User: How does this nanobody sit on its target, an OB domain-containing protein from Pseudomonadota?

Target: MTIRSHAAGLTTTEQIGQEISIAGWVNRRRDHGGVIFIDLRDKHGFVQVVCDPDRKDVFSLAESVRNEFCIQVKGLVRARPTGTENLDLITGKIEILCKELVI

Starting nanobody: QVQLVESGGGVVQPGRSLRLSCAASGSIDAIAIMGWYRQAPGKQRELVASIYLEKDRPNYADSVKGRFTISRDNSKNTMYLQMNSLKPEDTAVYYCYALVYPSEKPKGGDGEDYWGQGTQVTVSS

Modelled complex:
Amino acid sequence: MTIRSHAAGLTTTEQIGQEISIAGWVNRRRDHGGVIFIDLRDKHGFVQVVCDPDRKDVFSLAESVRNEFCIQVKGLVRARPTGTENLDLITGKIEILCKELVI
Amino acid sequence: QVQLVESGGGVVQPGRSLRLSCAASGSIDAIAIMGWYRQAPGKQRELVASIYLEKDRPNYADSVKGRFTISRDNSKNTMYLQMNSLKPEDTAVYYCYALVYPSEKPKGGDGEDYWGQGTQVTVSS
Repeated sequence: MTIRSHAAGLTTTEQIGQEISIAGWVNRRRDHGGVIFIDLRDKHGFVQVVCDPDRKDVFSLAESVRNEFCIQVKGLVRARPTGTENLDLITGKIEILCKELVI
Repeated sequence: QVQLVESGGGVVQPGRSLRLSCAASGSIDAIAIMGWYRQAPGKQRELVASIYLEKDRPNYADSVKGRFTISRDNSKNTMYLQMNSLKPEDTAVYYCYALVYPSEKPKGGDGEDYWGQGTQVTVSS
């Protein structure tokens, strides 16, 4: 399995099933009861990163993240649930399941 | 768009039970998380309970564990909060909440927060 650097805002369905490394700054962080969603922005756009408490070390770091932080994420590209795609975004058909988070 | 309508609030004596309902309508296939927050006078809004719909996984604030149960009826797009053994400190306005993937171009990010109007729960003798 090869982890490749990729532009956060250019991640598409072509990367589904791959683990990638992306970097950028936090546009929005949402924590609503046991899962954290991060909009990660770079010069190309943004991608949704999902931080699940099943990965306690990653989740604890995500709890400390604030808007405008610079972070690096290694994670699995996966399709969004059916019916939740946003066709106005380059990244709108996918999300990143966070496996490693560095502040 | 998603619309959330709460019901079931009221005034009860300590030790009694209430069940809150939240009916969701609109673009409900886009909902990722549903839950309940509450706000007492002079306090910040706090999470009470939530469900991450992808995993059907509930989460509870420590102050309500063992007394409150969140559930949902998938066929009716309705979420419930069963509140047992109510205490005066549970007095608050309870808000239904949903995190929704946008159906239109988002402003500055992905996903949108939706809130119900709130329902008052008062626990007093």

Reply: CDR1, CDR2 and nearby framework residues surround the target's His32 loop and Phe37, while CDR3 reaches across the strands to the loop running from Arg80 to Leu89. Numbering is sequential along each chain. All structures are computer models, and binding effects are predicted from them rather than measured. Each step makes replacements in the baseline, the best nanobody so far.

User: What about threonine in place of Ile33, arginine in place of Tyr52, asparagine in place of Asp110 and proline in place of Gly111?

Reply: They are predicted to impair binding. The pose is uncertain, but the polar replacements at 33 and 52 may spoil packing against target Val35 and Phe37.

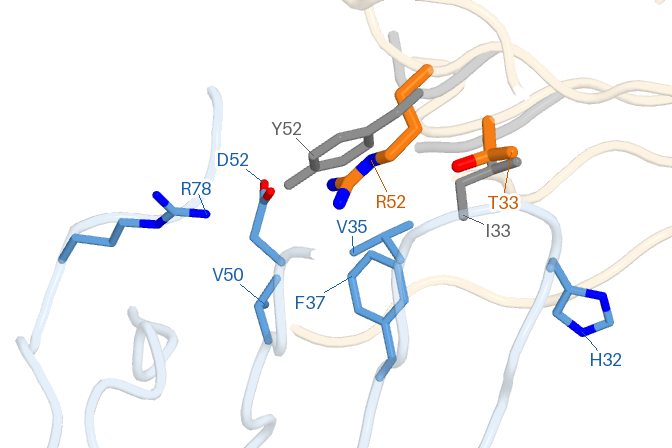
Arg52 and Thr33 overlaid on the baseline pose near target Val35 and Phe37, with old side chains gray, new ones orange and target residues blue. These views use one predicted model apiece and draw its polar contacts as dashes; the text follows the consensus of the predictions, so the two can differ.

User: Phenylalanine in place of Ile33 and tryptophan in place of Arg57?

Reply: This scores below the baseline. No reliable pose emerges, though tryptophan cannot keep Arg57's salt bridge to target Asp52.

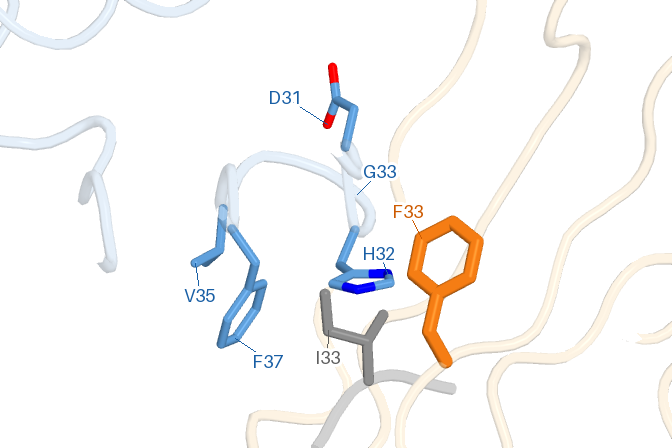
Phenylalanine in place of Ile33, near target His32, Val35 and Phe37.

User: Tyrosine in place of Ser50 and proline in place of Tyr101?

Reply: The pair is expected to hurt. Its contacts are unresolved, but proline lacks the hydroxyl available to Tyr101 for hydrogen bonds with target Gln48 and Glu95.

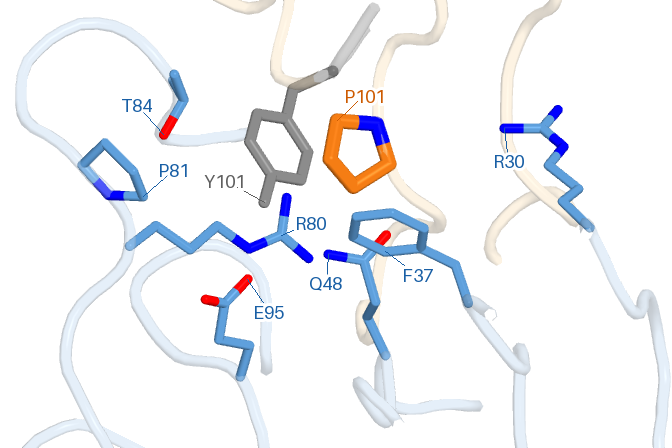
Pro101 overlaid on the baseline pose near target Gln48, Pro81 and Glu95.

User: Phenylalanine in place of Tyr52 and histidine in place of Asp110?

Reply: That makes a poorer predicted binder. Losing Asp110's salt bridge to target Arg80 might contribute, although the variant cannot be placed reliably.

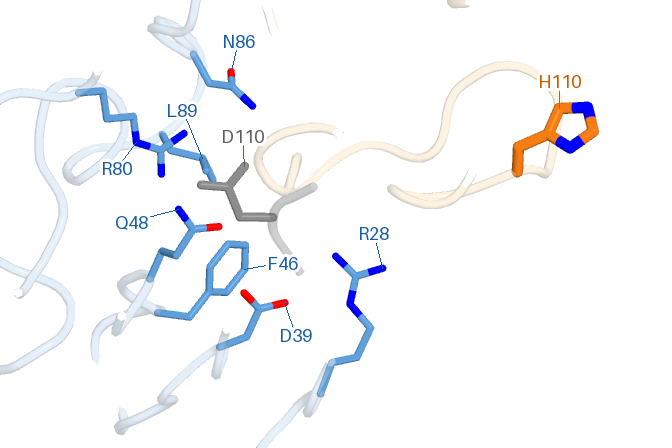
His110 overlaid on the baseline pose near target Asp39 and Arg80.

User: Valine in place of Ile33 and glutamine in place of Glu104?

Reply: Predicted binding is about the same, so the baseline stays. The pose is uncertain, but valine remains hydrophobic, and Glu104 bonds to target Asn86 through its backbone, which glutamine could also do.

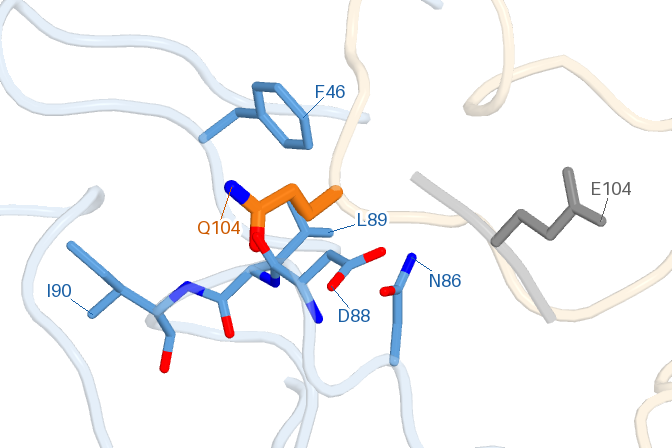
Gln104 overlaid on the baseline pose near target Asn86 and Asp88.

User: Glycine in place of Ala30 and threonine in place of Asp110?

Reply: The variant is predicted to bind more weakly. Ala30 only grazes the target, whereas Asp110 pairs with target Arg80, but without a dependable pose neither can be singled out.

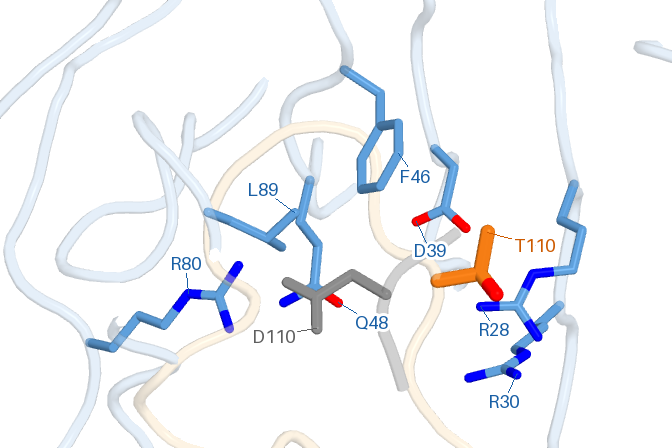
Thr110 overlaid on the baseline pose near target Arg30, Asp39 and Arg80.

User: Phenylalanine in place of Tyr52 and threonine in place of Lys105?

Reply: This step scores below the baseline. Tyr52 rests against target Val35 and Phe37, and Lys105 against target Asp88. The new contacts are unknown, leaving the loss unexplained.

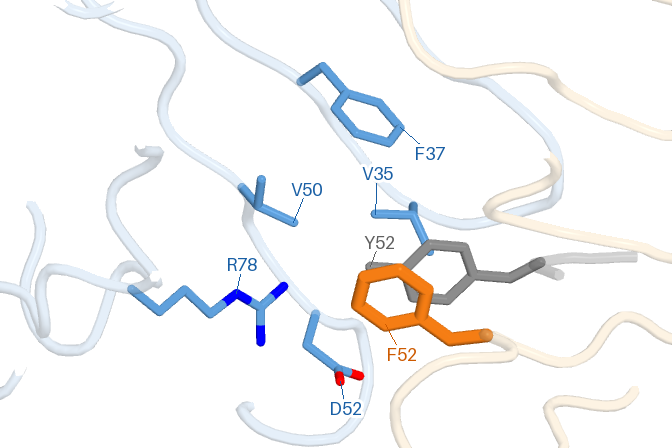
Phenylalanine in place of Tyr52, near target Val35, Phe37 and Arg78.

User: Valine in place of Tyr101 and serine in place of Asp113?

Reply: These are expected to hurt. The geometry is unsettled, but they remove a ring lying against target Pro81 and Thr84 and a charge paired with target Arg30.

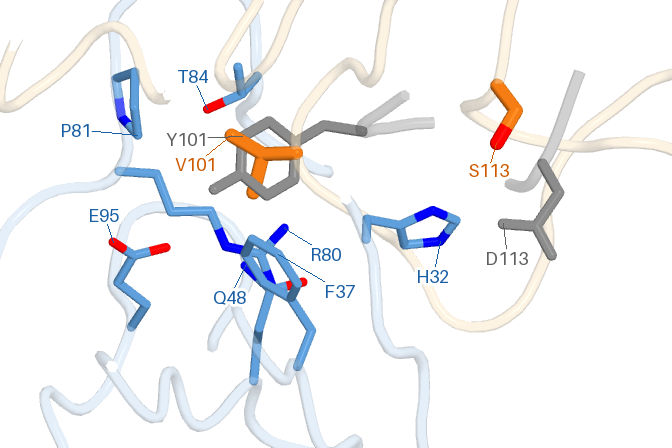
The replacements Val101 and Ser113, with target His32, Pro81 and Glu95.

User: Asparagine in place of Ile33 and histidine in place of Gly108?

Reply: The result scores level with the baseline and is not kept. Asn33 trades hydrophobic packing for a hydrogen bond to the backbone of target His32, while His108 loses the backbone bond to target Asn27. Gains and losses elsewhere may balance out.

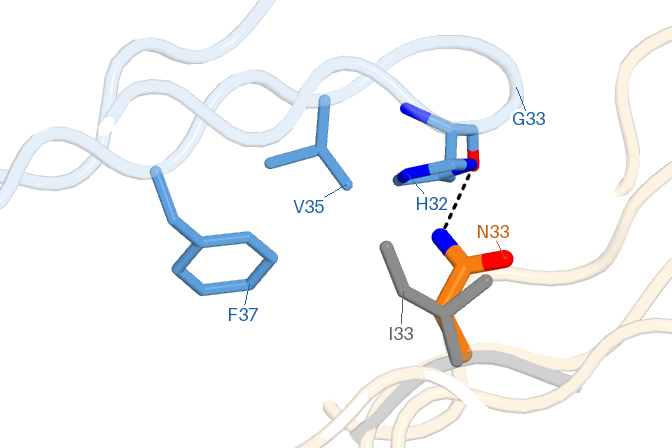
Asparagine in place of Ile33, near target His32, Val35 and Phe37.

User: Tyrosine in place of Lys105 and leucine in place of Gly111?

Reply: Together they are predicted to improve binding greatly, and both enter the baseline. Tyr105 lies against target Leu89, where lysine contacted Asp88. Leu111 keeps the backbone bond to target Arg30, loses that to Arg28 and reaches Phe37. Covering these hydrophobic side chains plausibly drives the gain, though neither replacement is tested alone.

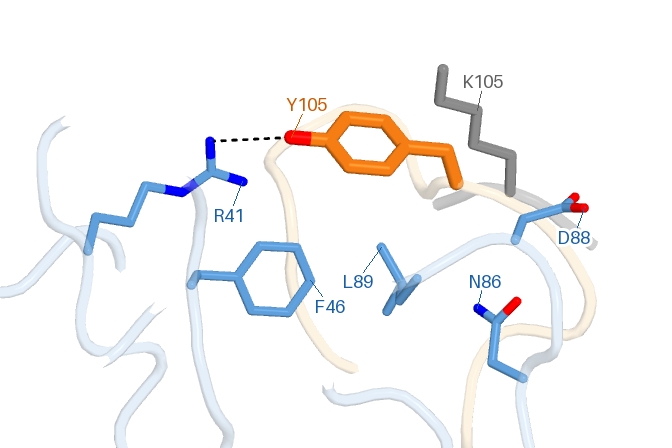
Tyrosine in place of Lys105, near target Asp88 and Leu89.

User: Histidine in place of Glu104 and aspartate in place of Gly108?

Reply: This scores above the baseline and replaces it. His104 retains the backbone bond to target Asn86. Gly108 by now only brushes the target, whereas Asp108 makes a backbone bond to target Asn27 and a salt bridge to Arg28. A negative charge may suit that arginine-rich strand.

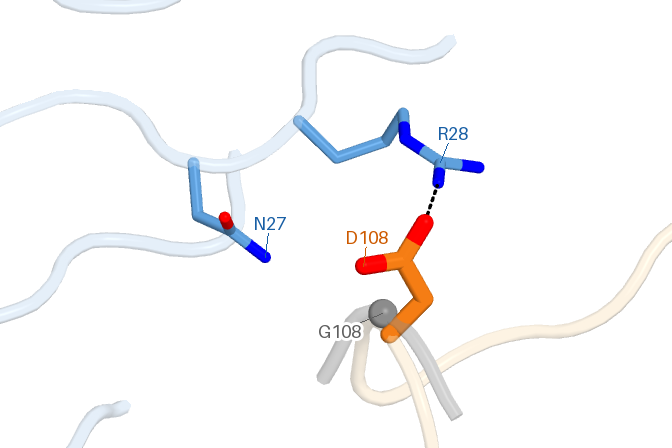
Aspartate in place of Gly108, near target Asn27 and Arg28.

User: Tyrosine in place of Asn59, serine in place of Tyr97, asparagine in place of Leu99 and arginine in place of Ser103?

Reply: This is a far poorer predicted binder. Target His32 loses its hydrogen bonds with binder Tyr97 and Tyr37, and Leu99's packing against target Arg30 and Phe37 disappears. New bonds from Asn99 to target His32 and from Arg103 to target Gly83 apparently cannot compensate.

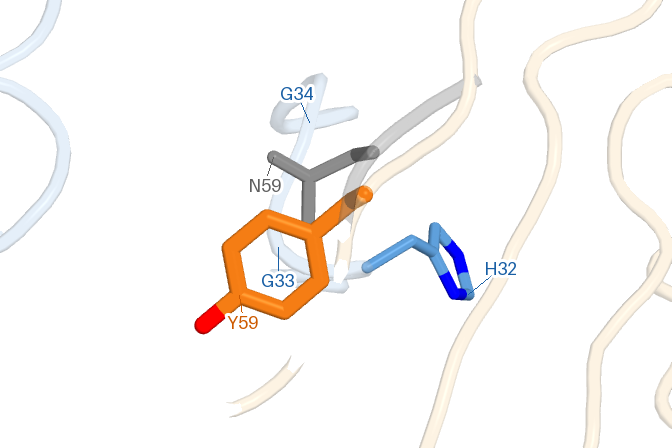
Tyrosine in place of Asn59, near target His32, Gly33 and Gly34.

User: Asparagine in place of Gly109 and tryptophan in place of Leu111?

Reply: They are expected to hurt badly. Trp111 keeps leucine's partners and Asn109 bonds to target Asp39, yet binder Pro102 and Pro106 lose their hold on target Asn86, Phe46 and Leu89. The added bulk may displace CDR3.

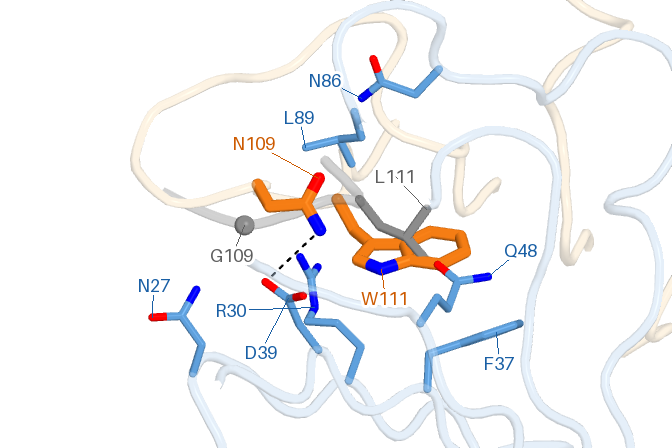
The replacements Trp111 and Asn109, near target Arg30, Phe37 and Asp39.

User: Serine in place of Asp29 and asparagine in place of Asp110?

Reply: The pair is predicted to impair binding. Ser29 settles against target Thr84, while position 110 exchanges its salt bridge to target Arg80 for a hydrogen bond. Other contacts shift both ways, so the cause is unclear.

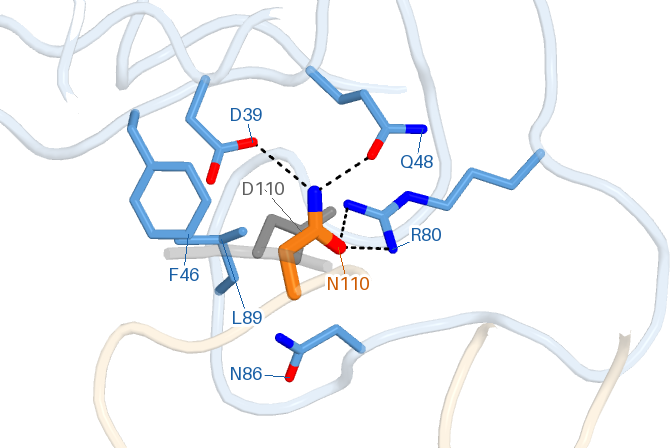
Asparagine in place of Asp110, near target Phe46, Gln48 and Arg80.

User: Leucine in place of both Ile33 and Tyr105, arginine in place of Gly109 and proline in place of Leu111?

Reply: This scores far below the baseline. There is no trustworthy pose, but proline cannot donate a backbone hydrogen bond, which may break position 111's link to target Arg30.

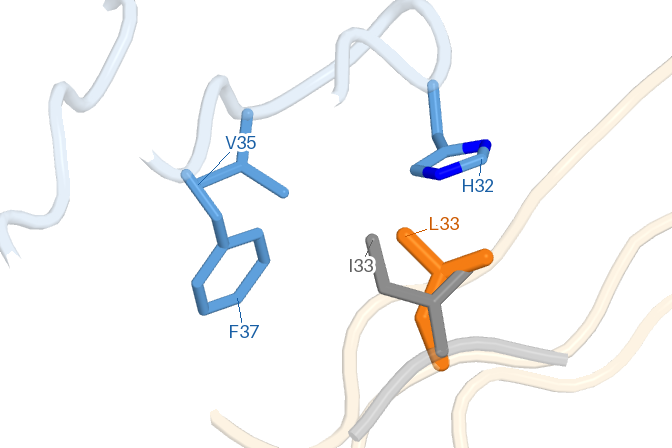
Leu33 overlaid on the baseline pose near target His32, Val35 and Phe37.

User: Threonine in place of Leu53, arginine in place of Pro102, serine in place of Pro106 and asparagine in place of Asp110?

Reply: The variant is predicted to bind more tightly and becomes the baseline. Thr53, Arg102 and Ser106 make little or no contact, while Asn110 nestles against target Phe46, Gln48 and Arg80. Binder His104 gains a bond to target Asp88, and Tyr105 reaches target Phe46, although Asp108 loses its salt bridge. Removing the prolines may let CDR3 settle differently. Asn110 also appears in poorer variants, so its value may depend on context.

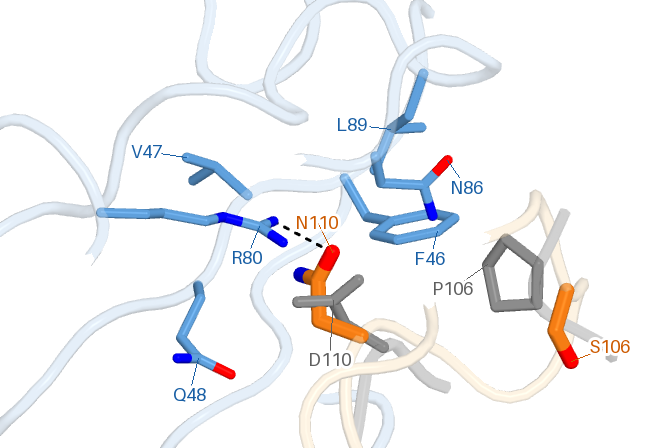
The replacements Asn110 and Ser106, near target Phe46, Gln48 and Arg80.

User: Proline in place of Ala32, phenylalanine in place of Tyr52, glycine in place of Tyr101 and glutamine in place of Gly109?

Reply: Predicted binding is much weaker. Gly101 gives up tyrosine's packing against target Arg80, Pro81 and Thr84 and its bond to Glu95, and Phe52 loses the bond to target Arg78. Gln109's new hydrogen bonds to target Arg28, Arg30 and Asn86 seem insufficient to offset this.

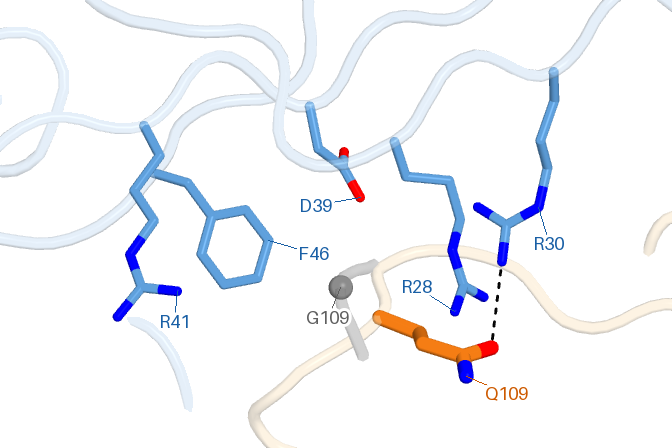
Glutamine in place of Gly109, near target Arg28, Arg30 and Asp39.

User: Lysine in place of Tyr101, histidine in place of Ser103, glutamine in place of Leu111 and tryptophan in place of Asp113?

Reply: These are predicted to impair binding severely. The new arrangement is uncertain, but likely costs include Tyr101's ring, Leu111's hydrophobic contact with target Phe37, and Asp113's salt bridges to target Arg28 and Arg30.

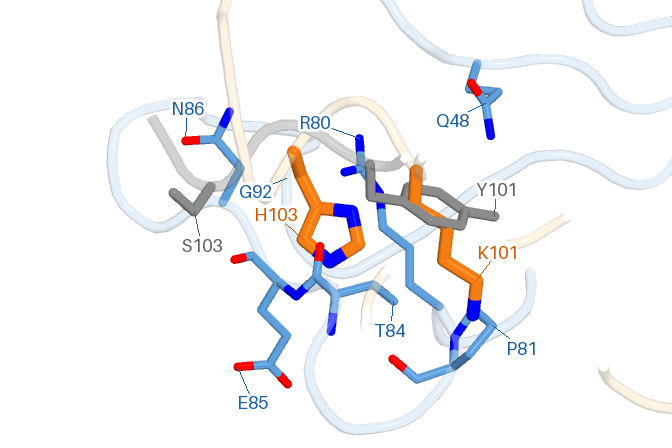
Lys101 and His103 overlaid on the baseline pose near target Pro81, Thr84 and Asn86.

User: Which design comes out best?

Reply: The current baseline, which scores far above the start. It carries Thr53, Arg102, His104, Tyr105, Ser106, Asp108, Asn110 and Leu111.

Final nanobody: QVQLVESGGGVVQPGRSLRLSCAASGSIDAIAIMGWYRQAPGKQRELVASIYTEKDRPNYADSVKGRFTISRDNSKNTMYLQMNSLKPEDTAVYYCYALVYRSHYSKDGNLEDYWGQGTQVTVSS

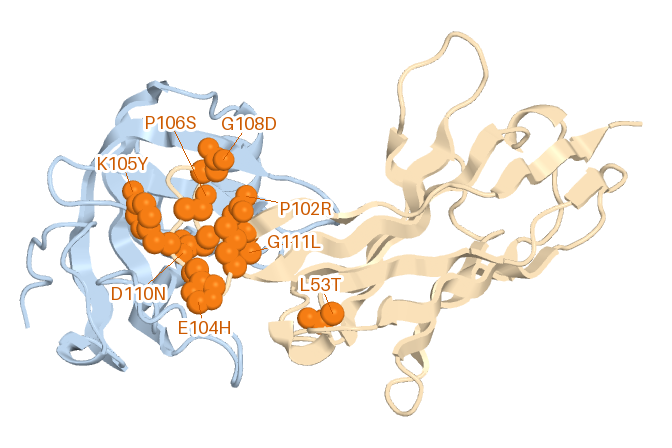
The final complex, with the target pale blue, the binder pale orange and side chains that differ from the start as orange spheres.

User: What does this target want from a binder?

Reply: The predictions favor hydrophobic cover for target Phe37, supplied by binder Ile33, Leu99 and Leu111, and an aromatic residue at 105 against target Phe46 and Leu89. They also favor tyrosines that both pack and hydrogen-bond: binder 37 and 97 at target His32, 52 at target Val35 and Arg78, and 101 at target Pro81 and Glu95. Complementary charges surround these, with binder Asp113 facing target Arg28 and Arg30, and binder Lys55 and Arg57 facing target Asp52.

The predictions argue against replacing Tyr101, stripping the tyrosine contacts from target His32, or enlarging Gly109 and Leu111, even when new hydrogen bonds appear. Because every step combines replacements, these preferences for single positions remain inferences.